Designing a minibinder against the CRISPR-associated protein Cas6

How can a small protein hold on to a surface where arginines and lysines lie among leucines, valines and aromatic rings? It has to cover the nonpolar groups without stripping water from charges that it cannot pair. That was the problem posed by this site on the type I-E CRISPR-associated protein Cas6/Cse3/CasE from Synergistales.

The target sequence was: MILTKISLELRHPSVRQCLRNCQDMHRNLMSAFGGMARAENSLLYRLVPRKDSVDLYLSSEKCPHAEALGKNGFTVVAQRSLDPLKKIFVAGSRWRFDLVAMPGKKENSERKNSRRVFLRTPEERAAWLTRKGEQNGFRVLGVQEWGESNVWGSRGDSPLSFVSVHFSGVLEVTDSGRFWSGYCHGIGAERAYGMGMLLITRP

The starting binder, 73 residues long, was: MDEDLTDEELAARLAEDFRRSLRARSRPDDPDDPDDDDYITAAEFRRRYGFFPAGMLTNEQRRRLGLDPDDPR

Modelled complex:
């Protein structure tokens, strides 16, 4: 797993287009990997607005093509392997976490390809995150929300939107192999659009 | 760029960046806090660039800024 820090030049038209439209952001990031599918590359990202730029932190299995990104105002400034973190994510360890995700459920769990519905209450979202922990080798010890945000995009004239929730809290690793897999692949839906990147720090 | 950091210290730095960015975005009446020079408020971003990045404003922040709460952009 590779973490790439990218500086986005806010005066660049392509950067502004990507920041206004999550589908354009997704397409631009994907172009740096030779058409490799997002899930095949475990591609996740988070944005940090600065005074004169936006930083994009990209996690992926393959290195992005820096020249392809640079043409669109996406300047690679640093890269680092995340693989050493695997050794410290041991069962029983406790971590602060930060997660921006789309907490949803299938409208009909008995139907294949049922659409996902956004979970409206903090109680439903906390339960959702508990189930994600069970699937991904962690137990939520406490969680706080920082608000809901609308995310927007379009594919040509076809609108795309969903609601994101910012979570923070404390987790305990219960299964190191499952936790590493979840950390790499991300948590929940809409991972193509900047959701699901799990950030971990010491308590 | 951060080559001297341990992997654990790097993870801590990233998570702190996101928390500080969120706090700065949540204060539309940003005072001149010198400790947050690297971060921008939601109001300042809109003033400079004429839009908000997708998913970077909460629905409450959009309402406080007088933006149409039904406009998904």
């Amino acid at each position: 797993m590779i973490l790439t820090k990218i500086s986005l030049e806010l005066r660049h038209p392509s950067v502004r287009q990507c920041l206004r439209n999550c589908q354009d952001m997704h397409r631009n990031l994907m172009s740096a990997f030779g058409g490799m599918a997002r899930a095949e590359n475990s591609l996740l990202y988070r944005l940090v607005p600065r005074k004169d730029s936006v930083d994009l932190y990209l996690s992926s299995e393959k290195c992005p093509h820096a020249e392809a990104l640079g043409k669109n105002g996406f300047t690679v400034v640093a890269q680092r392997s995340l693989d050493p973190l695997k050794k410290i994510f041991v069962a029983g360890s406790r971590w602060r976490f930060d997660l921006v995700a789309m907490p949803g459920k299938k409208e009909n769990s008995e139907r294949k390809n049922s659409r996902r519905v956004f979970l409206r209450t903090p109680e439903e979202r906390a339960a959702w995150l508990t189930r994600k922990g069970e699937q991904n080798g962690f137990r939520v010890l406490g969680v706080q929300e920082w608000g809901e945000s609308n995310v927007w995009g379009s594919r040509g004239d076809s609108p795309l939107s969903f609601v994101s929730v910012h979570f923070s809290g404390v987790l305990e690793v219960t299964d190191s192999g499952r936790f590493w897999s979840g950390y790499c692949h991300g948590i929940g839906a809409e991972r193509a659009y900047g959701m699901g990147m799990l950030l971990i720090t010491r308590p | 760029m951060d080559e001297d950091l341990t992997d654990e210290e790097l993870a801590a730095r990233l998570a702190e960046d996101f928390r500080r960015s969120l706090r700065a975005r949540s204060r539309p009446d940003d005072p001149d806090d010198p400790d947050d020079d690297d971060y921008i408020t939601a109001a300042e971003f809109r003033r400079r660039y004429g839009f908000f990045p997708a998913g970077m404003l909460t629905n409450e922040q959009r309402r406080r800024l007088g933006l149409d709460p039904d406009d998904p952009r």

Each variant was made from the working design, the best one so far, and compared with it. All structures and binding effects described here were inferred by computation, not observed in experiments.

1. The pair E8Q + L10R ranked worse than the starting design. In the binder's first helix, Glu8 had formed a salt bridge with target Arg202, while Leu10 had rested against target Leu3 and Arg80. The variant could not be placed reliably. Removing an acid and adding a base near arginines may both have been costly, but their effects were not separated.

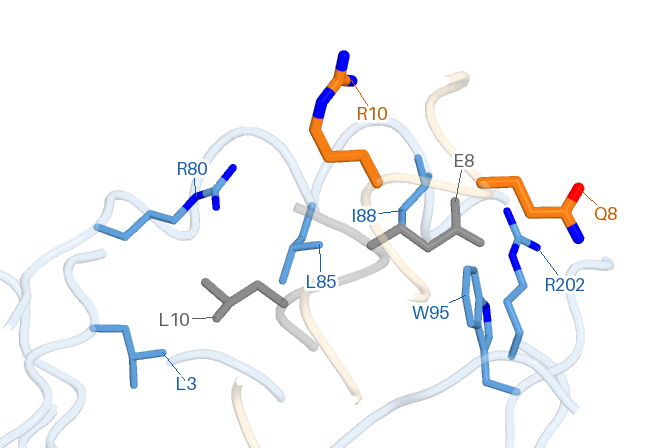
E8Q + L10R on the earlier pose, with old side chains gray, new ones orange and target residues, including Leu3, Arg80 and Arg202, blue. Only one of the repeated predictions is pictured each time, with dashes for its possible hydrogen bonds; the text counts only contacts that most of the models share.

2. D17N was predicted to impair binding. Asp17, in the first helix, had made a salt bridge to target Arg50 and a hydrogen bond to target Tyr57. Asparagine is nearly the same shape but neutral, and it gave no dependable model of the complex, suggesting that the charge mattered.

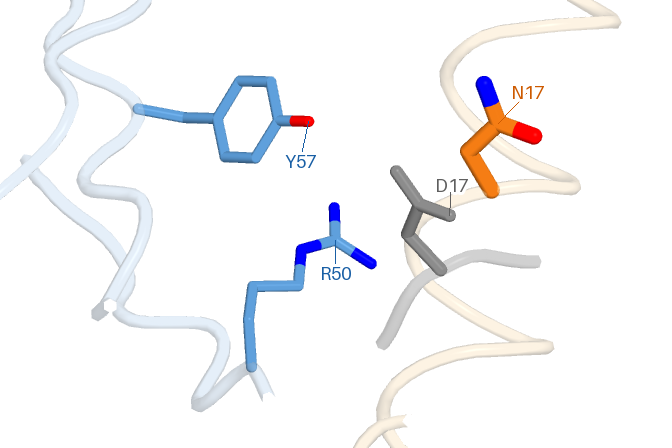
D17N on the earlier pose, beside target Arg50 and Tyr57.

3. With F51Q, the design ranked worse. The ring of Phe51, in a binder loop, had lain against target Arg16, Leu19 and Arg20. The variant's placement was uncertain, but a polar amide probably made a poor partner for leucine and the hydrocarbon stems of the arginines.

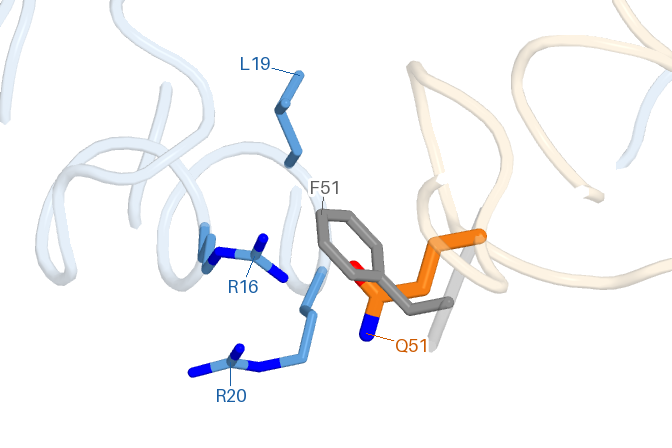
F51Q with target Arg16, Leu19 and Arg20.

4. G55Q, in the same loop, ranked worse. Gly55 had only grazed target Ser149, Asn150 and Val151, and no clear binding arrangement emerged with glutamine. Such light contacts explained little, though the loop may have needed glycine's small size or backbone freedom.

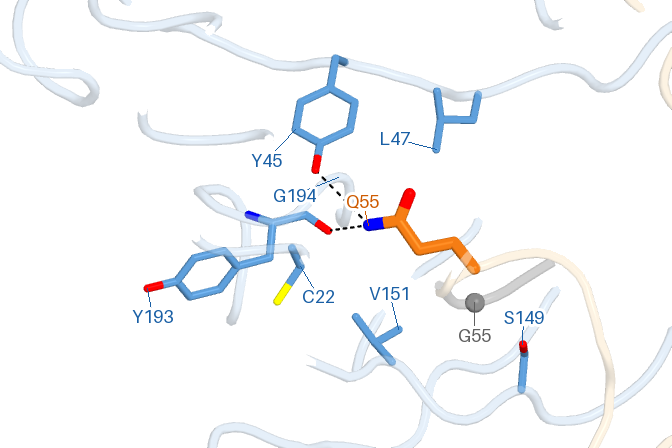
G55Q amid target residues including Cys22, Ser149 and Val151.

5. L14A was predicted to improve binding, and this variant became the working design. Leu14, in the first helix, had touched target Leu3 and Tyr57, whereas alanine kept only Tyr57. Elsewhere, binder Asp2 gained a salt bridge to target Lys5, and the backbone of binder Glu3 gained a hydrogen bond to target Arg80, although binder Asp7 lost its salt bridge to that arginine. A smaller side chain may have let the helix settle more comfortably.

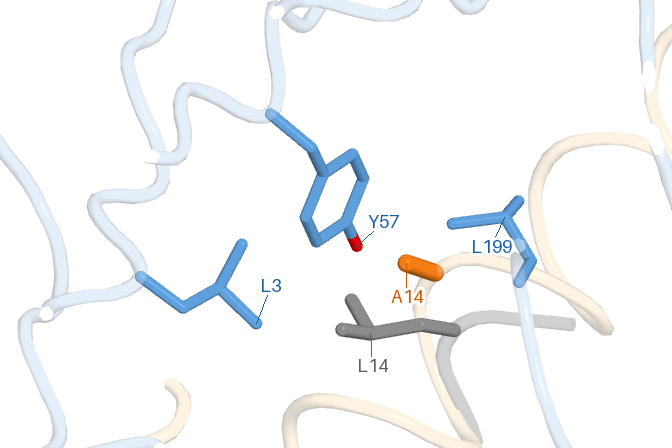
L14A with target Leu3, Tyr57 and Leu199.

6. D17W ranked far worse. By now binder Asp17 paired with both Lys5 and Arg50 of the target, while still hydrogen bonding to its Tyr57. Tryptophan left the complex unresolved, plausibly because a bulky, neutral ring could replace neither salt bridge. As with asparagine, the result pointed to a need for negative charge.

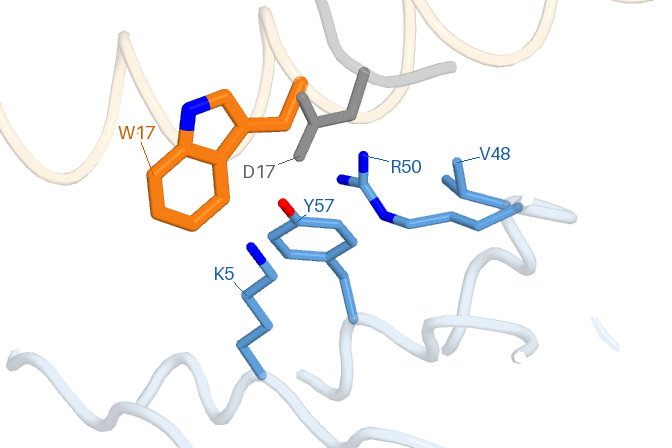
D17W on the earlier pose, among target Lys5, Val48, Arg50 and Tyr57.

7. The substitution I40D was predicted to impair binding severely. Ile40, in a binder loop, had leaned on target Arg50 and Lys51. An acid might seem a natural partner for those two, yet the variant found no convincing position. Their long side chains apparently offered nonpolar surface here, which isoleucine could use.

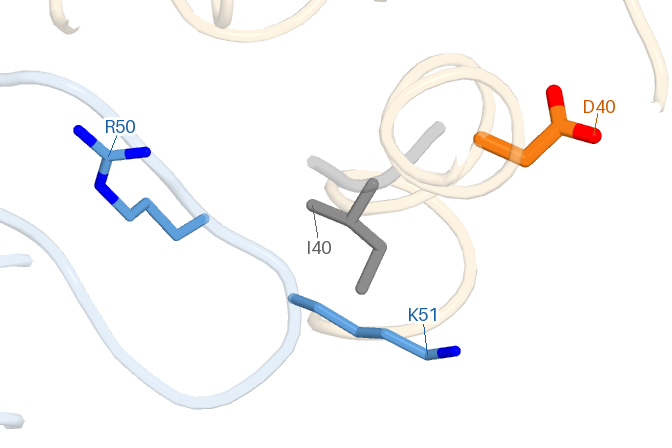
I40D on the earlier pose, beside target Arg50 and Lys51.

8. A54T ranked better and was carried forward. Binder Ala54 had made a loop backbone hydrogen bond to the backbone of target Leu19. Threonine kept it, added contact with target Arg20 and hydrogen bonded to the backbone of target Trp152. Its methyl and hydroxyl groups seemed well matched to this partly polar spot. Farther away, binder Arg19 gained a hydrogen bond to target Thr201, while binder Asp2 lost its salt bridge.

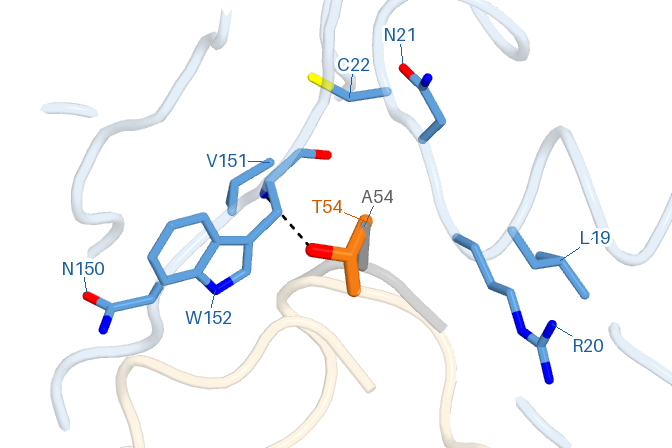
A54T with target residues including Leu19, Arg20 and Trp152.

9. With S21I, the ranking was far worse. Ser21, in the first helix, had hydrogen bonded to the backbone of target Pro49. Isoleucine instead met target Val48, Tyr57 and Leu199, and the binder shifted, its Glu8 leaving target Leu85 and Ile88. The new hydrophobic contacts apparently did not repay the loss of a hydroxyl that helped position the helix.

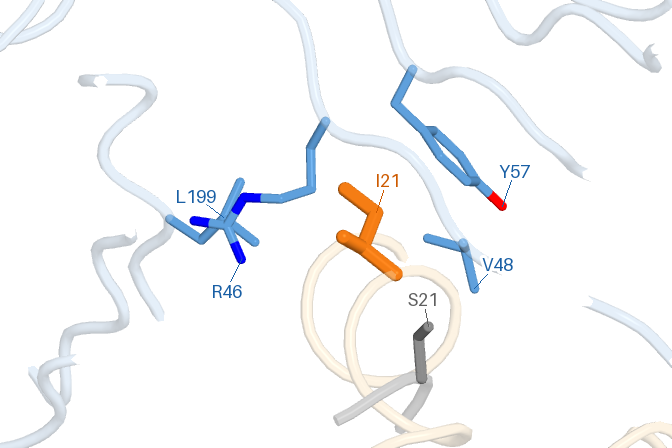
S21I with target Arg46, Val48, Tyr57 and Leu199, the old binder overlaid on the new pose.

10. Together, A12W + F45W were predicted to impair binding. In the first helix, Ala12 had only brushed the target, whereas tryptophan reached target Trp95, Thr201 and Arg202. In the second, Trp45 kept phenylalanine's contacts with target Leu10 and Val54 and added target Pro49. However, binder Arg19, Phe52 and Met56 each lost a contact, so either larger ring may have disturbed the surrounding fit.

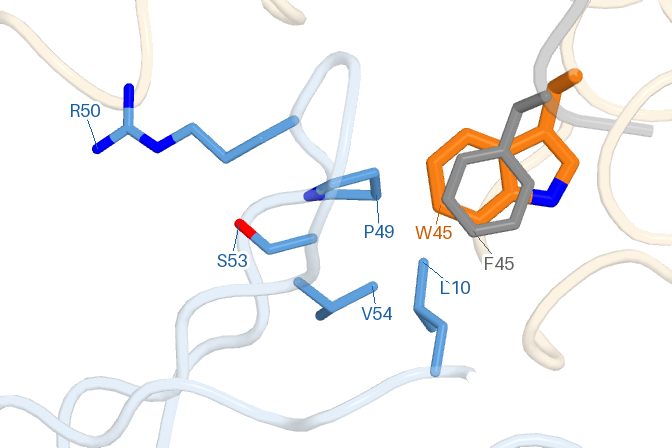
F45W with target residues including Leu10, Pro49 and Val54.

11. D7P + P53V ranked better, and both substitutions entered the working design. Binder Asp7 had touched target Ser81 and Pro84; proline lay against target Arg80 and Pro84, at the start of the first helix, where its rigid ring is generally well tolerated. In the loop, Val53 preserved the old proline's contact with target Leu19. Binder Asp2 also regained its salt bridge to target Lys5. Neither substitution could be credited alone.

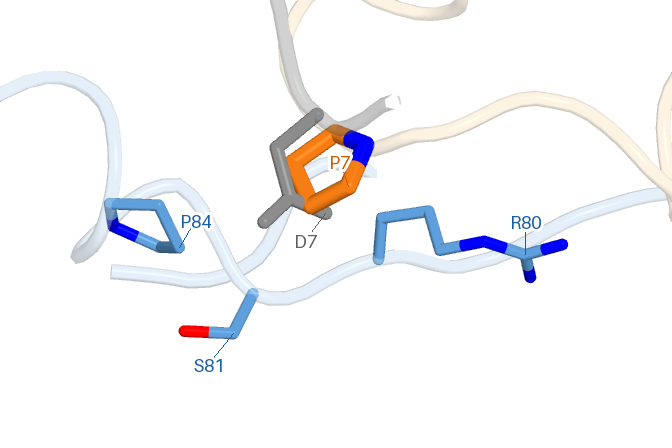
D7P with target Arg80, Ser81 and Pro84.

12. E3K was predicted to impair binding greatly. Near the binder's amino terminus, Glu3 had hydrogen bonded through its backbone to target Arg80. Lysine made no lasting contact, the binder moved, and its Asp2 and Leu5 lost their bonds to target Lys5 and Arg80, respectively. Since lysine has the same backbone, repulsion from this basic patch was a plausible cause.

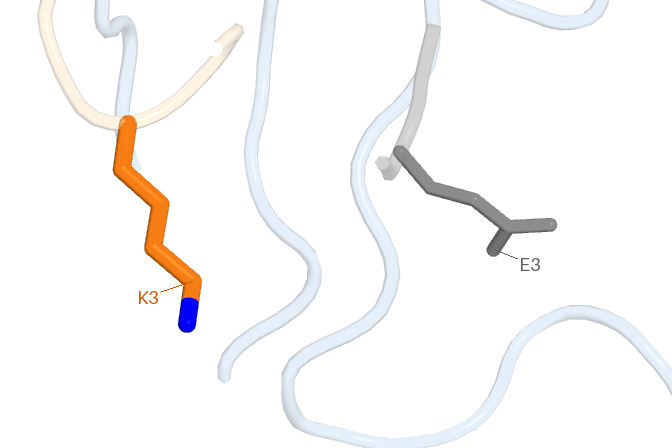
E3K, with the old binder overlaid on the new pose.

13. The combination R25M + F52Y ranked far worse. Arg25, in the first helix, had contacted target Pro49, and binder loop residue Phe52 had skimmed target Leu19 and Arg20. No trustworthy complex was obtained, and these modest contacts did not reveal whether the lost charge or the added hydroxyl was responsible.

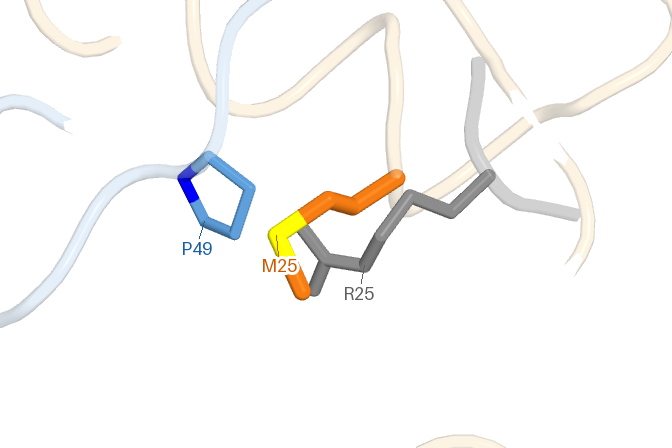
R25M on the earlier pose, beside target Pro49.

14. For T54D, the prediction was sharply impaired binding. Binder Thr54 had engaged target Leu19, Arg20 and Trp152, but with aspartate the binder's position became uncertain. Alanine had been tolerated and threonine preferred, so this spot seemed to suit a small neutral group, perhaps because a carboxylate is costly to draw out of water.

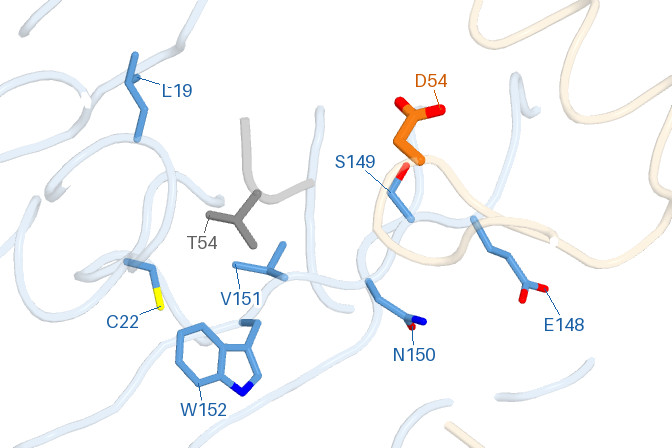
T54D on the earlier pose, with target residues including Leu19, Glu148 and Trp152.

15. A14L, which restored the starting residue, ranked worse. Binder Ala14 had sat against target Tyr57, whereas leucine now made only glancing contact with target Leu3, Leu82, Leu85 and Tyr183. Binder Leu10 also lost target Lys5, Ala78 and Gln79. Exchanges in both directions thus favored alanine, probably because it let the helix seat better.

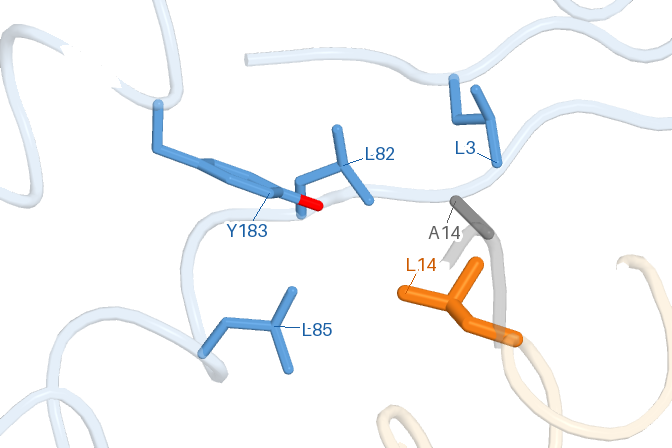
A14L with target Leu3, Leu82, Leu85 and Tyr183, the old binder overlaid on the new pose.

16. F18Y left the ranking essentially unchanged and was not adopted. Phe18, in the first helix, had nestled among target Arg46, Val48, Asp98, Val100, His166 and Leu199. Tyrosine retained these partners except Asp98 and Leu199. The shared aromatic ring appeared to do the work, with no net benefit from the hydroxyl.

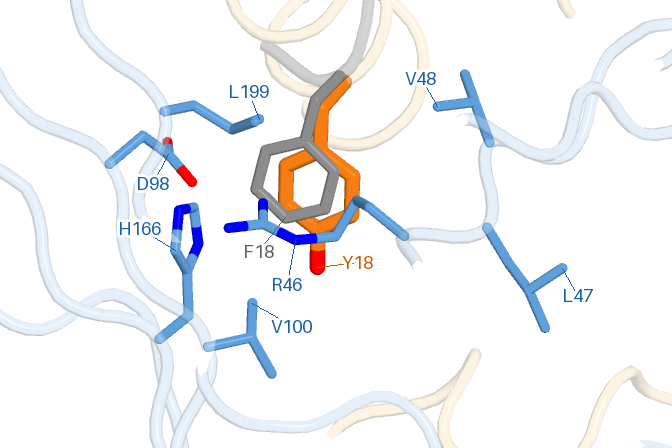
F18Y with target residues including Arg46, Val48, Val100 and His166.

17. D38H + F51V ranked far worse. Both sat in binder loops. His38 kept the backbone hydrogen bond to target Lys51 but lost aspartate's salt bridge to target Arg50. Val51 reached only target Arg16, where phenylalanine had also covered target Leu19 and Arg20. The earlier glutamine variant suggested that losing this ring contributed, though each substitution's share remained unknown.

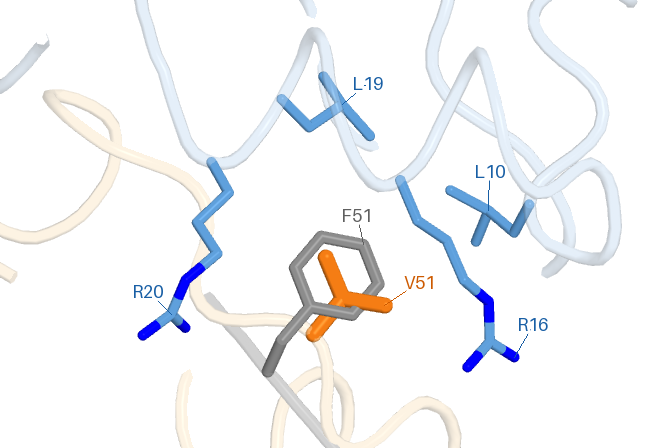
F51V with target Leu10, Arg16, Leu19 and Arg20.

The best design overall was variant 11, which carried D7P + L14A + P53V + A54T. It ranked far better than the start, and its interface was predicted with confidence.

Its sequence was: MDEDLTPEELAARAAEDFRRSLRARSRPDDPDDPDDDDYITAAEFRRRYGFFVTGMLTNEQRRRLGLDPDDPR

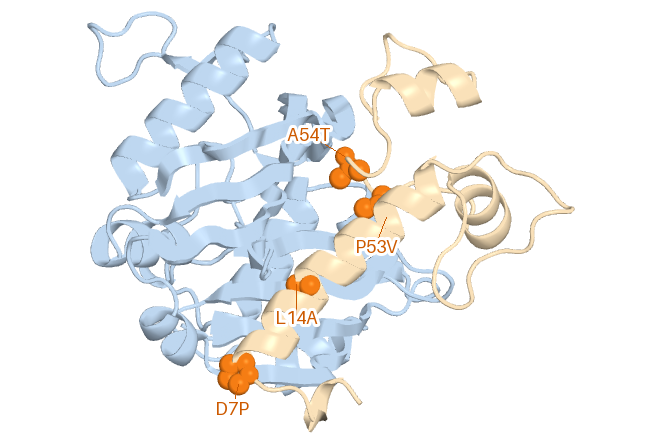
The whole final complex, with the target pale blue, the binder pale orange and side chains that differ from the start as orange spheres.

So what did this target want from a binder? The predictions favored acids facing its basic residues, most clearly binder Asp17 between target Lys5 and Arg50, with binder Asp2, Glu8 and Asp38 making further modelled salt bridges. On the binder they also favored aromatic rings at 18 and 51, a nonpolar side chain at 40, small residues at 14 and 55, and small hydroxyl-bearing ones at 21 and 54. Binder Pro7 and Val53 were supported only as a pair.

The predictions argued against neutralizing binder position 17, placing a positive charge at 3, or adding bulk at 14, 21 or 55, or at 12 and 45 together. They also disfavored aspartate at 40 and 54, where a nearby target arginine was not enough to make an acid welcome.